The target was a DUF4279 domain-containing protein from Flavobacteriales.

Target sequence: MDYNTNIKITFSIFGCSFDPNDFTLLLGIVPTNIWVEGELIPNNKKNKKREESAWEYSVHSSTVYFEEVSDKLVAVFKEKMSLVDNYINEINHLTIKFDIVLEIIEEQGIVLYFNKSFLNMVNELNAEIEVDTYILKSE

Starting nanobody (VHH), numbered sequentially along the chain: QLQLVESGGGLVQAGGSLRLSCTASGSANNMGWFRQGPGKEREFVAYIVFINDYTYYADSVKGRFTISRDNAKNTLYLQMNSLKSEDTAVYYCAANDEDSPTLDVWGKGTRVTVSS

This is the structural model for those sequences.
Amino acid sequence: MDYNTNIKITFSIFGCSFDPNDFTLLLGIVPTNIWVEGELIPNNKKNKKREESAWEYSVHSSTVYFEEVSDKLVAVFKEKMSLVDNYINEINHLTIKFDIVLEIIEEQGIVLYFNKSFLNMVNELNAEIEVDTYILKSE
Amino acid sequence: QLQLVESGGGLVQAGGSLRLSCTASGSANNMGWFRQGPGKEREFVAYIVFINDYTYYADSVKGRFTISRDNAKNTLYLQMNSLKSEDTAVYYCAANDEDSPTLDVWGKGTRVTVSS
């Protein structure tokens, strides 16, 4: 019974031929998840390996207001955007993505309000947005 | 308030070992070790990402130092083996506060002196 609507946003940098630990050291931000090309994928029955490296930072909250979560994410990087942009421009073929996961209680609605601060971050990083939506039963 | 207290420093001969501890008084999401040698700037030693226990080490300590944690005791460790004179430094534990994205909470440090 204790399910709530939850919004999670993950900022991801992934690709080949980069060391995600360099990004950690550059920003002084320890990622919420990180892996290196060639590592085994956890809990994978076929023992598949990571085909790319990744550096991720996630924020989440139990809320129906998207901007409460996106503002948290933007705040993490706002004083470091020039460092991020410079690093990305030195390494070709990195994919920059914002993954939005919505876990919505069946009877609730949600508005994806993309405010200007979030849109500016997405645009400055030449990033892509992906949204996964899951409807949870309230019972 | 997150507070960090390091311990375990001391005088040791080259080739010896020490284990540093850092006990946190609150919740931290990620932790790391840094050091500052005499007349040098503070430098990175190791960090651990809590979600998957991923560890990363500076090249100068790879193979000799091991970072680990005891979640039940809210304690971070740095096992230092095969110590060299250049490892002489004040070692600092760092962590992010509950709402902070950066390692912006620091302990007062513990001194390690390696004699040869």
């Amino acid at each position: 019974m204790d399910y709530n609507t939850n919004i999670k946003i993950t900022f991801s940098i992934f690709g080949c031929s980069f060391d995600p630990n360099d990004f950690t050291l550059l920003l002084g931000i320890v990622p919420t998840n990180i892996w290196v090309e060639g590592e085994l994928i956890p809990n994978n029955k076929k023992n598949k390996k990571r085909e790319e490296s990744a550096w991720e930072y996630s924020v989440h909250s139990s809320t129906v207001y998207f901007e409460e979560v996106s503002d948290k994410l933007v705040a993490v990087f706002k004083e470091k955007m020039s460092l991020v942009d410079n690093y990305i421009n030195e390494i070709n073929h990195l994919t920059i993505k914002f993954d939005i996961v919505l876990e919505i209680i069946e009877e609730q609605g949600i508005v994806l309000y993309f405010n200007k601060s979030f849109l500016n971050m997405v645009n400055e990083l030449n990033a892509e947005i992906e949204v996964d939506t899951y409807i949870l039963k309230s019972e | 308030q997150l507070q960090l207290v390091e311990s375990g420093g001391g005088l040791v001969q080259a080739g010896g070992s020490l284990r540093l501890s850092c006990t946190a008084s609150g919740s931290a999401n990620n932790m790391g070790w840094f050091r500052q040698g005499p007349g040098k700037e503070r430098e990175f030693v190791a960090y651990i990402v809590f979600i998957n226990d991923y560890t990363y080490y500076a090249d100068s300590v790879k193979g000799r130092f091991t970072i680990s944690r005891d979640n039940a005791k809210n304690t971070l460790y740095l096992q230092m083996n095969s110590l060299k004179s250049e490892d002489t430094a004040v070692y600092y534990c760092a962590a992010n506060d509950e709402d902070s994205p950066t390692l912006d909470v620091w302990g007062k440090g513990t001194r390690v002196t390696v004699s040869s």

All structures and outcomes below came from computational prediction and evaluation of the binding interface, not from measurement.

## Design 1: I48V/T102S

I48V/T102S was predicted to be neutral relative to the starting nanobody, which remained the incumbent. Binder I48 had made no consistent contact with the target, and T102 had only grazed target G28, I29 and K80. Each mutation removed a methyl group from a side chain that probably contributed little, although the variant could not be placed reliably enough to check this.

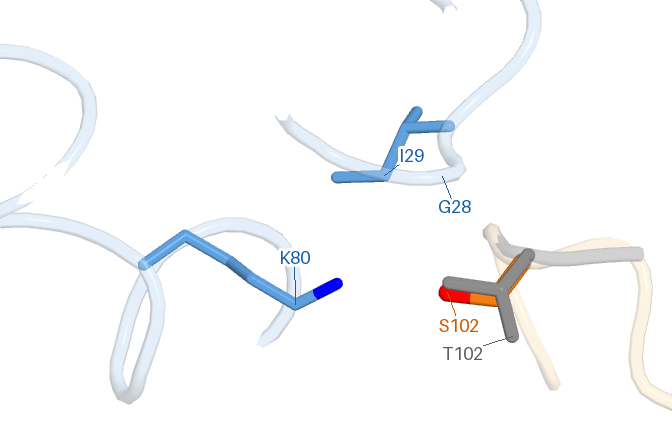
T102S beside target G28, I29 and K80, with the old side chain in gray, the new one in orange and target residues in blue. Throughout, dashed lines are the polar contacts of just the one model drawn; some don't hold up in repeat predictions, and the text doesn't count them.

## Design 2: Y54W

Y54W underperformed the incumbent in silico and was dropped. Binder Y54 had hydrogen-bonded to target N21 and rested against N21, I34 and V36. Tryptophan is bulkier and lacks the hydroxyl, so it may have suited this partly polar site less well, but its own placement was uncertain.

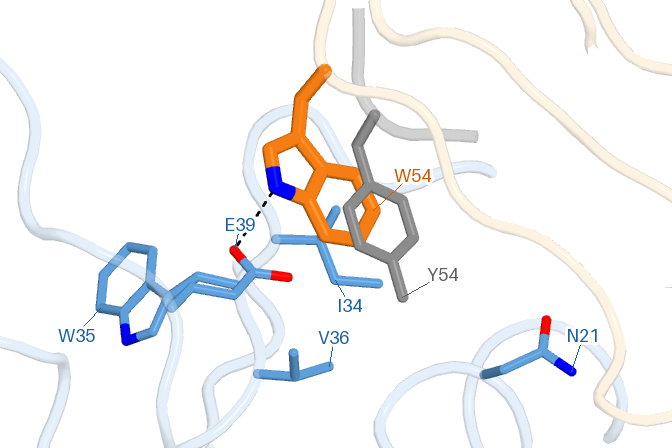
Y54W with target N21, I34, W35, V36 and E39.

## Design 3: N30I

N30I came out ahead in the prediction and became the incumbent. Binder residue 30 lay against target V30 both before and after, and binder N96 now joined it there. Replacing a polar amide with a branched hydrocarbon plausibly gave the target's nonpolar valine a more compatible neighbor.

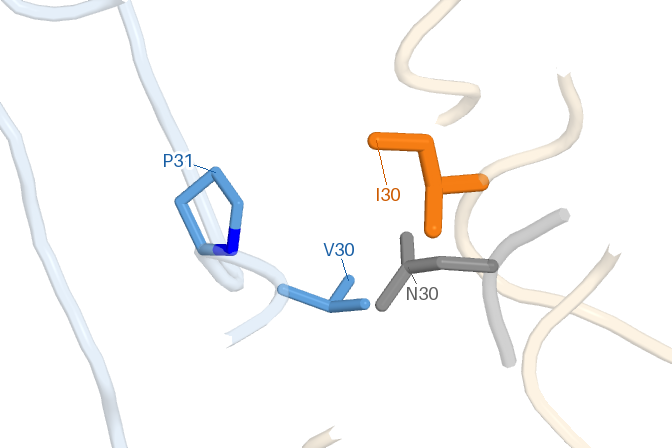
N30I next to target V30 and P31.

## Design 4: Y54L

Y54L was expected to reduce affinity sharply, and the N30I design stayed in place. In that incumbent, binder Y54 hydrogen-bonded to target N21 and also contacted I34, W35, V36 and E39. The variant had no dependable binding geometry. Leucine offers neither a flat ring nor a side-chain hydrogen bond, and either loss could have mattered.

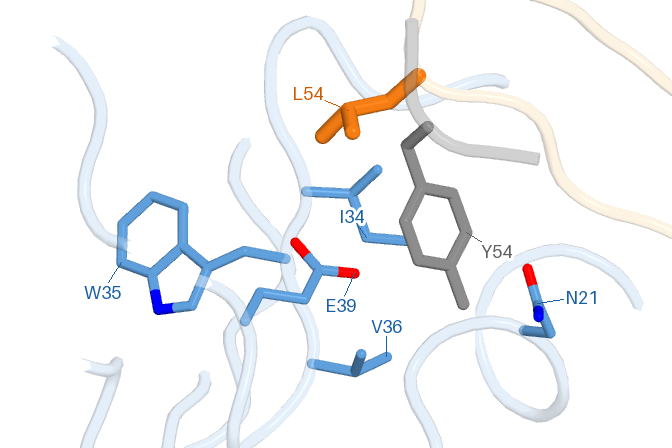
Y54L among target N21, I34, W35, V36 and E39.

## Design 5: Y56H/P101F

The pair Y56H/P101F came out far behind in the prediction and was discarded. Binder Y56 had leaned on target N21, while P101 had nestled against target Y57 and V76 and shared a backbone hydrogen bond with V30. Exchanging compact, rigid proline for phenylalanine may have crowded that site or loosened the loop. However, the modelled complex was unreliable, and neither mutation was tested alone.

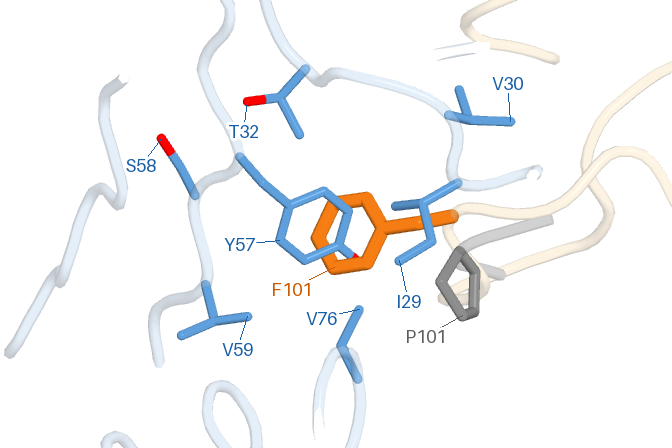
P101F laid onto the earlier design's pose, with target I29, V30, T32, Y57, S58, V59 and V76.

## Design 6: V49I

V49I was predicted to boost binding and was carried forward with N30I. Binder V49 had contacted target I34, whereas the longer isoleucine met P31. Elsewhere, binder Y47 gained packing against target N21 and L25, and Y56 formed a hydrogen bond to target D19. In exchange, binder I51 lost its packing against target N33, and N52 lost its hydrogen bonds to N33 and the I34 backbone. The extra carbon seemed to reseat the interface, with the gains outweighing the losses.

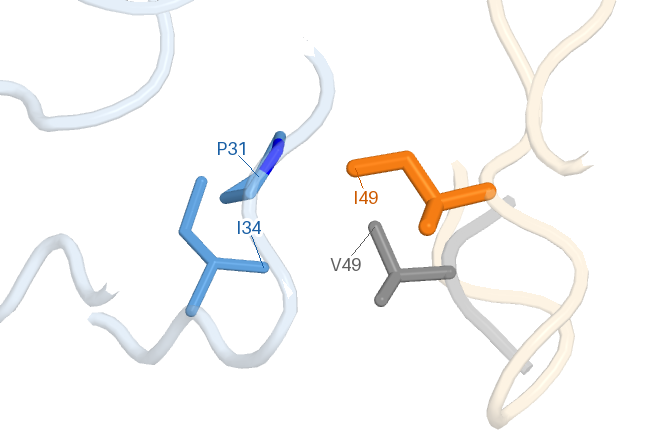
V49I alongside target P31 and I34.

## Design 7: I51H/T102G

I51H/T102G was predicted to be strongly deleterious and was not kept. Binder I51 had only brushed target T32, and T102 had been similarly loose against target G28, I29 and K80, so the old contacts did not explain so large a drop. No trustworthy arrangement emerged for the variant. Glycine may have made the loop too flexible, though the histidine could also have been responsible.

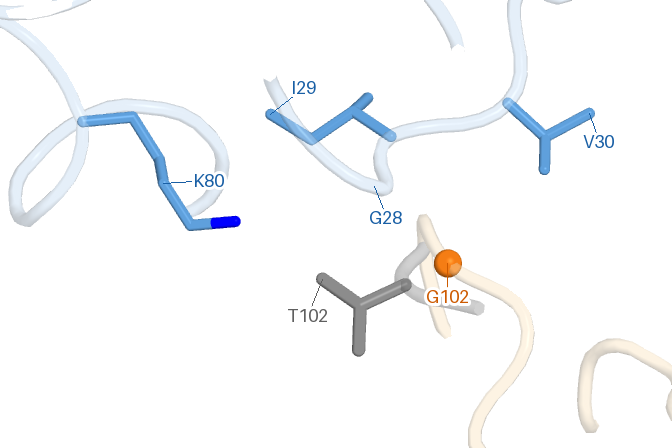
T102G near target G28, I29, V30 and K80.

## Design 8: I51V/T102V

With I51V/T102V, the nanobody underperformed in silico by a wide margin, leaving the incumbent unchanged. Binder V51 remained peripheral, skimming target T32 and N33, while V102 sat more firmly against target G28 and I29 than threonine had. Binder N52 recovered its hydrogen bond to the target I34 backbone and Y54 regained target V36, but binder L103 lost its packing against G28. These mostly added contacts did not account for the outcome.

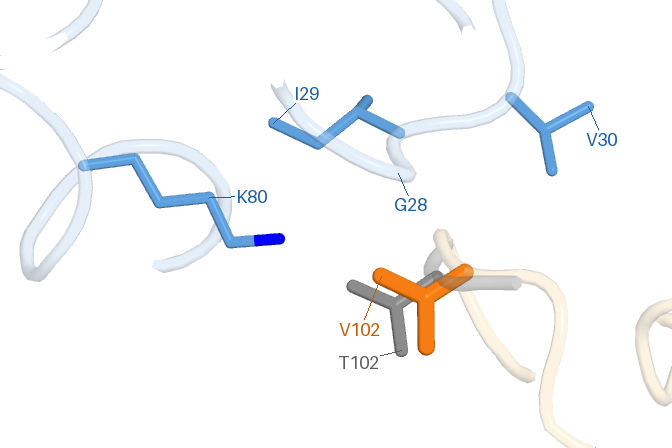
T102V with target G28, I29, V30 and K80.

## Design 9: N29T/L103I

N29T/L103I was expected to enhance affinity and took over as the incumbent. Binder T29, like the asparagine before it, made only glancing contact with target V30. Binder I103 preserved both leucine's backbone hydrogen bond to target G28 and its packing there. The unchanged contacts offered no explanation, and the gain could not be assigned to either mutation.

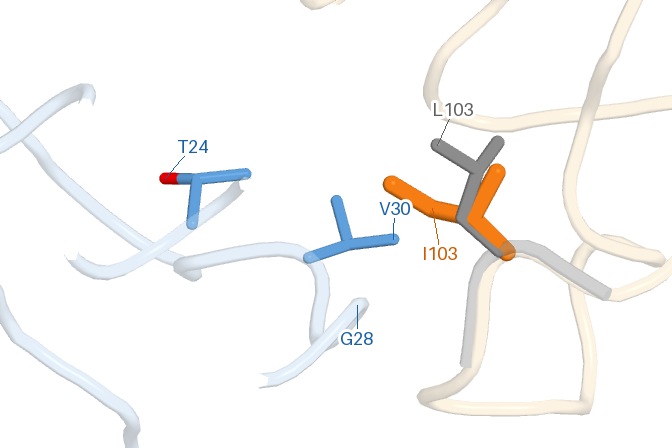
L103I beside target T24, G28 and V30.

## Design 10: T29N/Y54H

T29N/Y54H outperformed the incumbent in silico and replaced it, so the mutations now carried were N30I/V49I/Y54H/L103I. The restored binder N29 still only grazed target V30. Binder H54 kept tyrosine's hydrogen bond to target N21 and its contact with I34, while giving up the packing against N21. Binder I49 picked up target I34 and Y56 picked up target L25, as I51 eased away from target T32.

A compact ring that can still hydrogen-bond may suit position 54, which would fit the setbacks with tryptophan and leucine. The simultaneous reversion left histidine's own contribution unresolved.

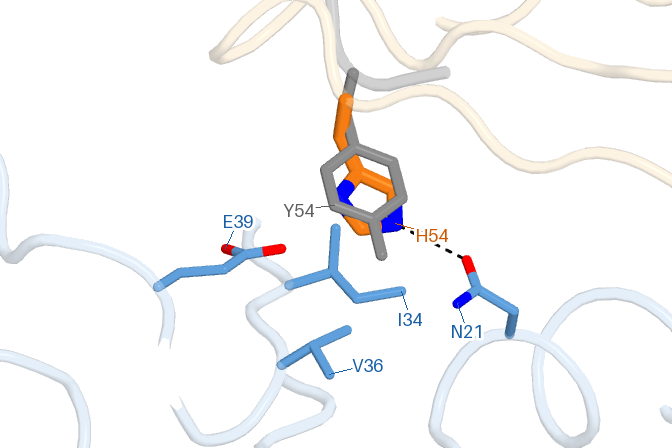
Y54H with target N21, I34, V36 and E39.

## Design 11: N96M/I103Q

N96M/I103Q was predicted to diminish binding greatly and was set aside. Binder N96 had rested on target V30, and I103 had lain against target G28, backbone bonded to backbone. The new side chains could not be located with confidence. Glutamine may have been too polar for a spot that accepted leucine and isoleucine, or methionine too long for the space beside target V30.

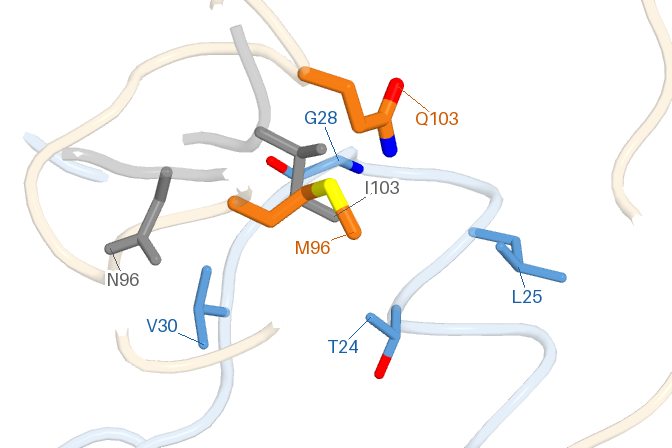
N96M/I103Q laid onto the earlier design's pose, with target T24, L25, G28 and V30.

## Design 12: I30G

The single mutation I30G came out far behind in the prediction, and the incumbent stood. Binder I30 had pressed against target V30, whereas the glycine variant gave no well-defined complex. Removing the side chain probably left that valine poorly covered in this background, and may also have made the binder loop more mobile.

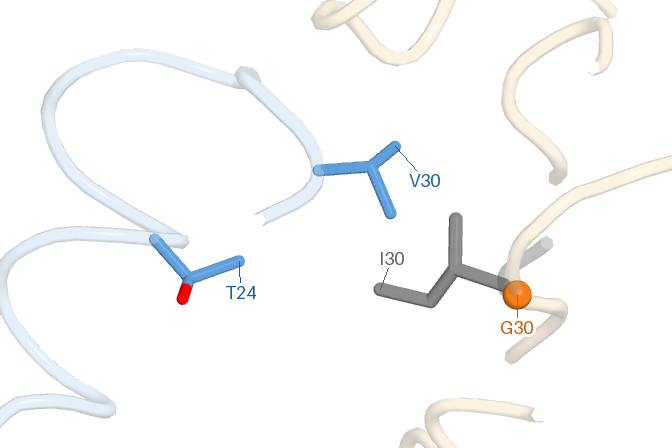
I30G laid onto the earlier design's pose, near target T24 and V30.

## Design 13: I51P/N96S

I51P/N96S was expected to reduce affinity and was not carried forward. Binder I51 had lightly touched target T32 and N33, but proline made no lasting contact. The shorter S96 only skimmed target V30, where asparagine had fitted closely, and binder I49 lost target I34. Thinner packing at both patches was a plausible cause, with each mutation's share unknown.

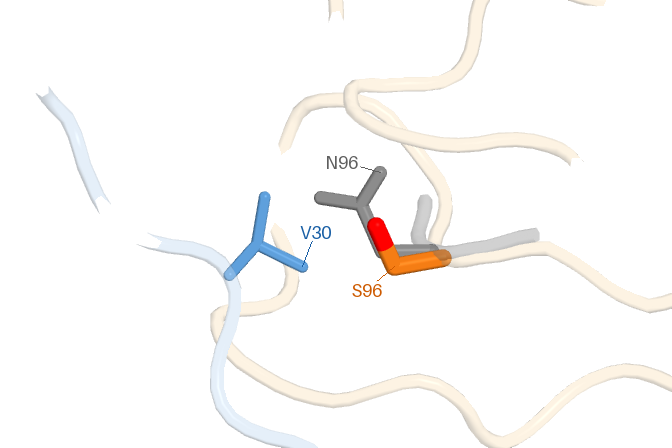
N96S next to target V30.

## Design 14: H54Y/T102P

H54Y/T102P underperformed heavily in silico, so the incumbent was retained. Binder H54 had hydrogen-bonded to target N21 and contacted I34, while T102 had sat loosely by target G28, I29 and K80. The variant's binding mode was uncertain. Because earlier incumbents had accommodated Y54, proline was the likelier cause, though it was not isolated. It could have distorted the backbone between binder residues 101 and 103, both of which had formed main-chain hydrogen bonds to the target.

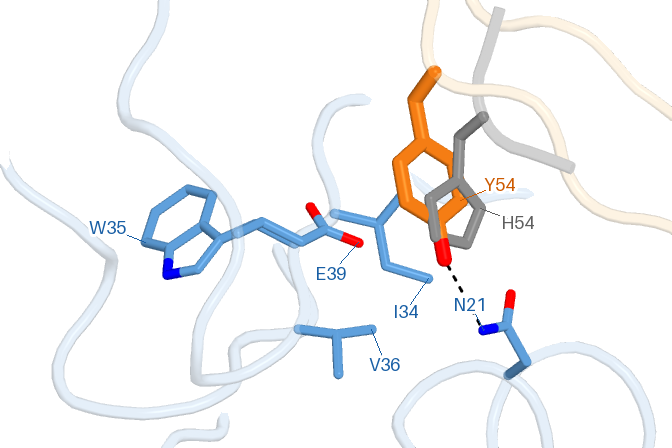
H54Y among target N21, I34, W35, V36 and E39.

## Design 15: I30G/I103W

I30G/I103W was predicted to be beneficial and became the incumbent. Binder G30 kept only a trace of isoleucine's contact with target V30. W103 retained the backbone hydrogen bond and packing at target G28 and also extended onto V30. Binder N29 gained a hydrogen bond to the target V30 backbone and contact with T32, and T102 settled against target G28, while Y56 lost its hydrogen bond to target D19.

Since I30G alone had fallen far behind the same incumbent, the recovery could be credited to I103W. The broad indole probably replaced the cover that binder I30 had given target V30. Tryptophan was not tested with I30 retained, so whether glycine helped remained open.

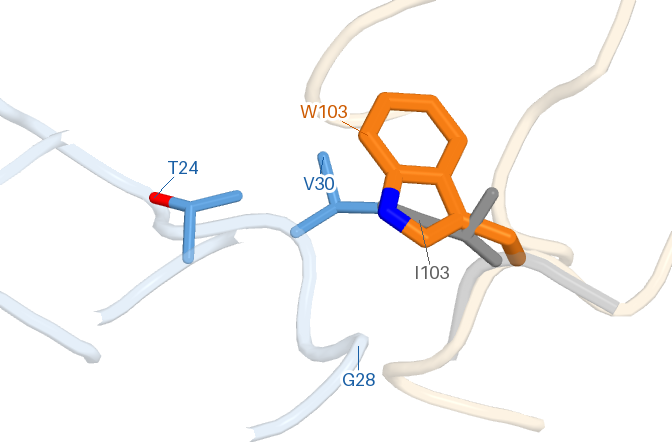
I103W with target T24, G28 and V30.

## Overall best and interface preferences

Design 15 was the overall best and came out far ahead of the start in the prediction. Its net mutations were N30G/V49I/Y54H/L103W.

Final sequence: QLQLVESGGGLVQAGGSLRLSCTASGSANGMGWFRQGPGKEREFVAYIIFINDHTYYADSVKGRFTISRDNAKNTLYLQMNSLKSEDTAVYYCAANDEDSPTWDVWGKGTRVTVSS

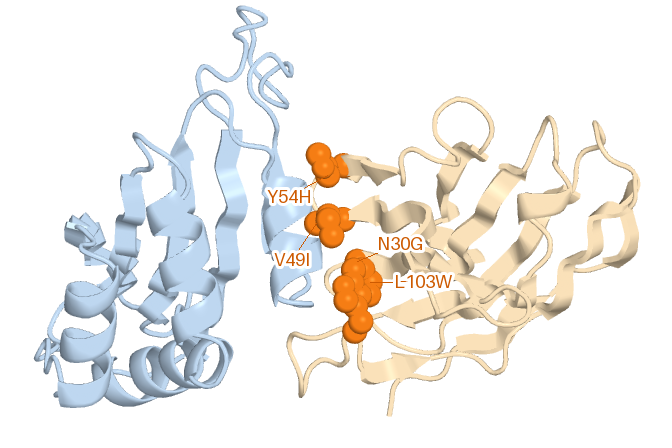
The whole final complex, with the target in pale blue, the binder in pale orange and side chains that differ from the start as orange spheres.

The predictions favored a binder that covered target V30 and hydrogen-bonded to the backbone of its loop. In the confidently modelled final complex, binder N29, N96 and W103 surrounded that valine. N29 and P101 bonded to its backbone, and W103 to that of target G28, while P101 also rested against target Y57 and V76. Hydrophobic bulk beside the valine appeared useful, whether from isoleucine at binder position 30 or tryptophan at 103.

Around target N21, T24 and L25, the favored design presented aromatic side chains: binder F44, Y47, H54 and Y56, with Y47 and H54 supplying hydrogen bonds. Position 54 seemed to need a modestly sized, hydrogen-bonding ring. Isoleucine was preferred to valine at binder position 49, against target P31 and I34, and binder N52 added a hydrogen bond to the I34 backbone.

The predictions disfavored leucine or tryptophan at binder position 54, and glycine at 30 without W103. Designs that replaced N96, Y56, P101 or I51, or put glycine, valine or proline at 102 or glutamine at 103, also fell behind. Those mutations were seen only in pairs, so the case for avoiding any one of them was weaker.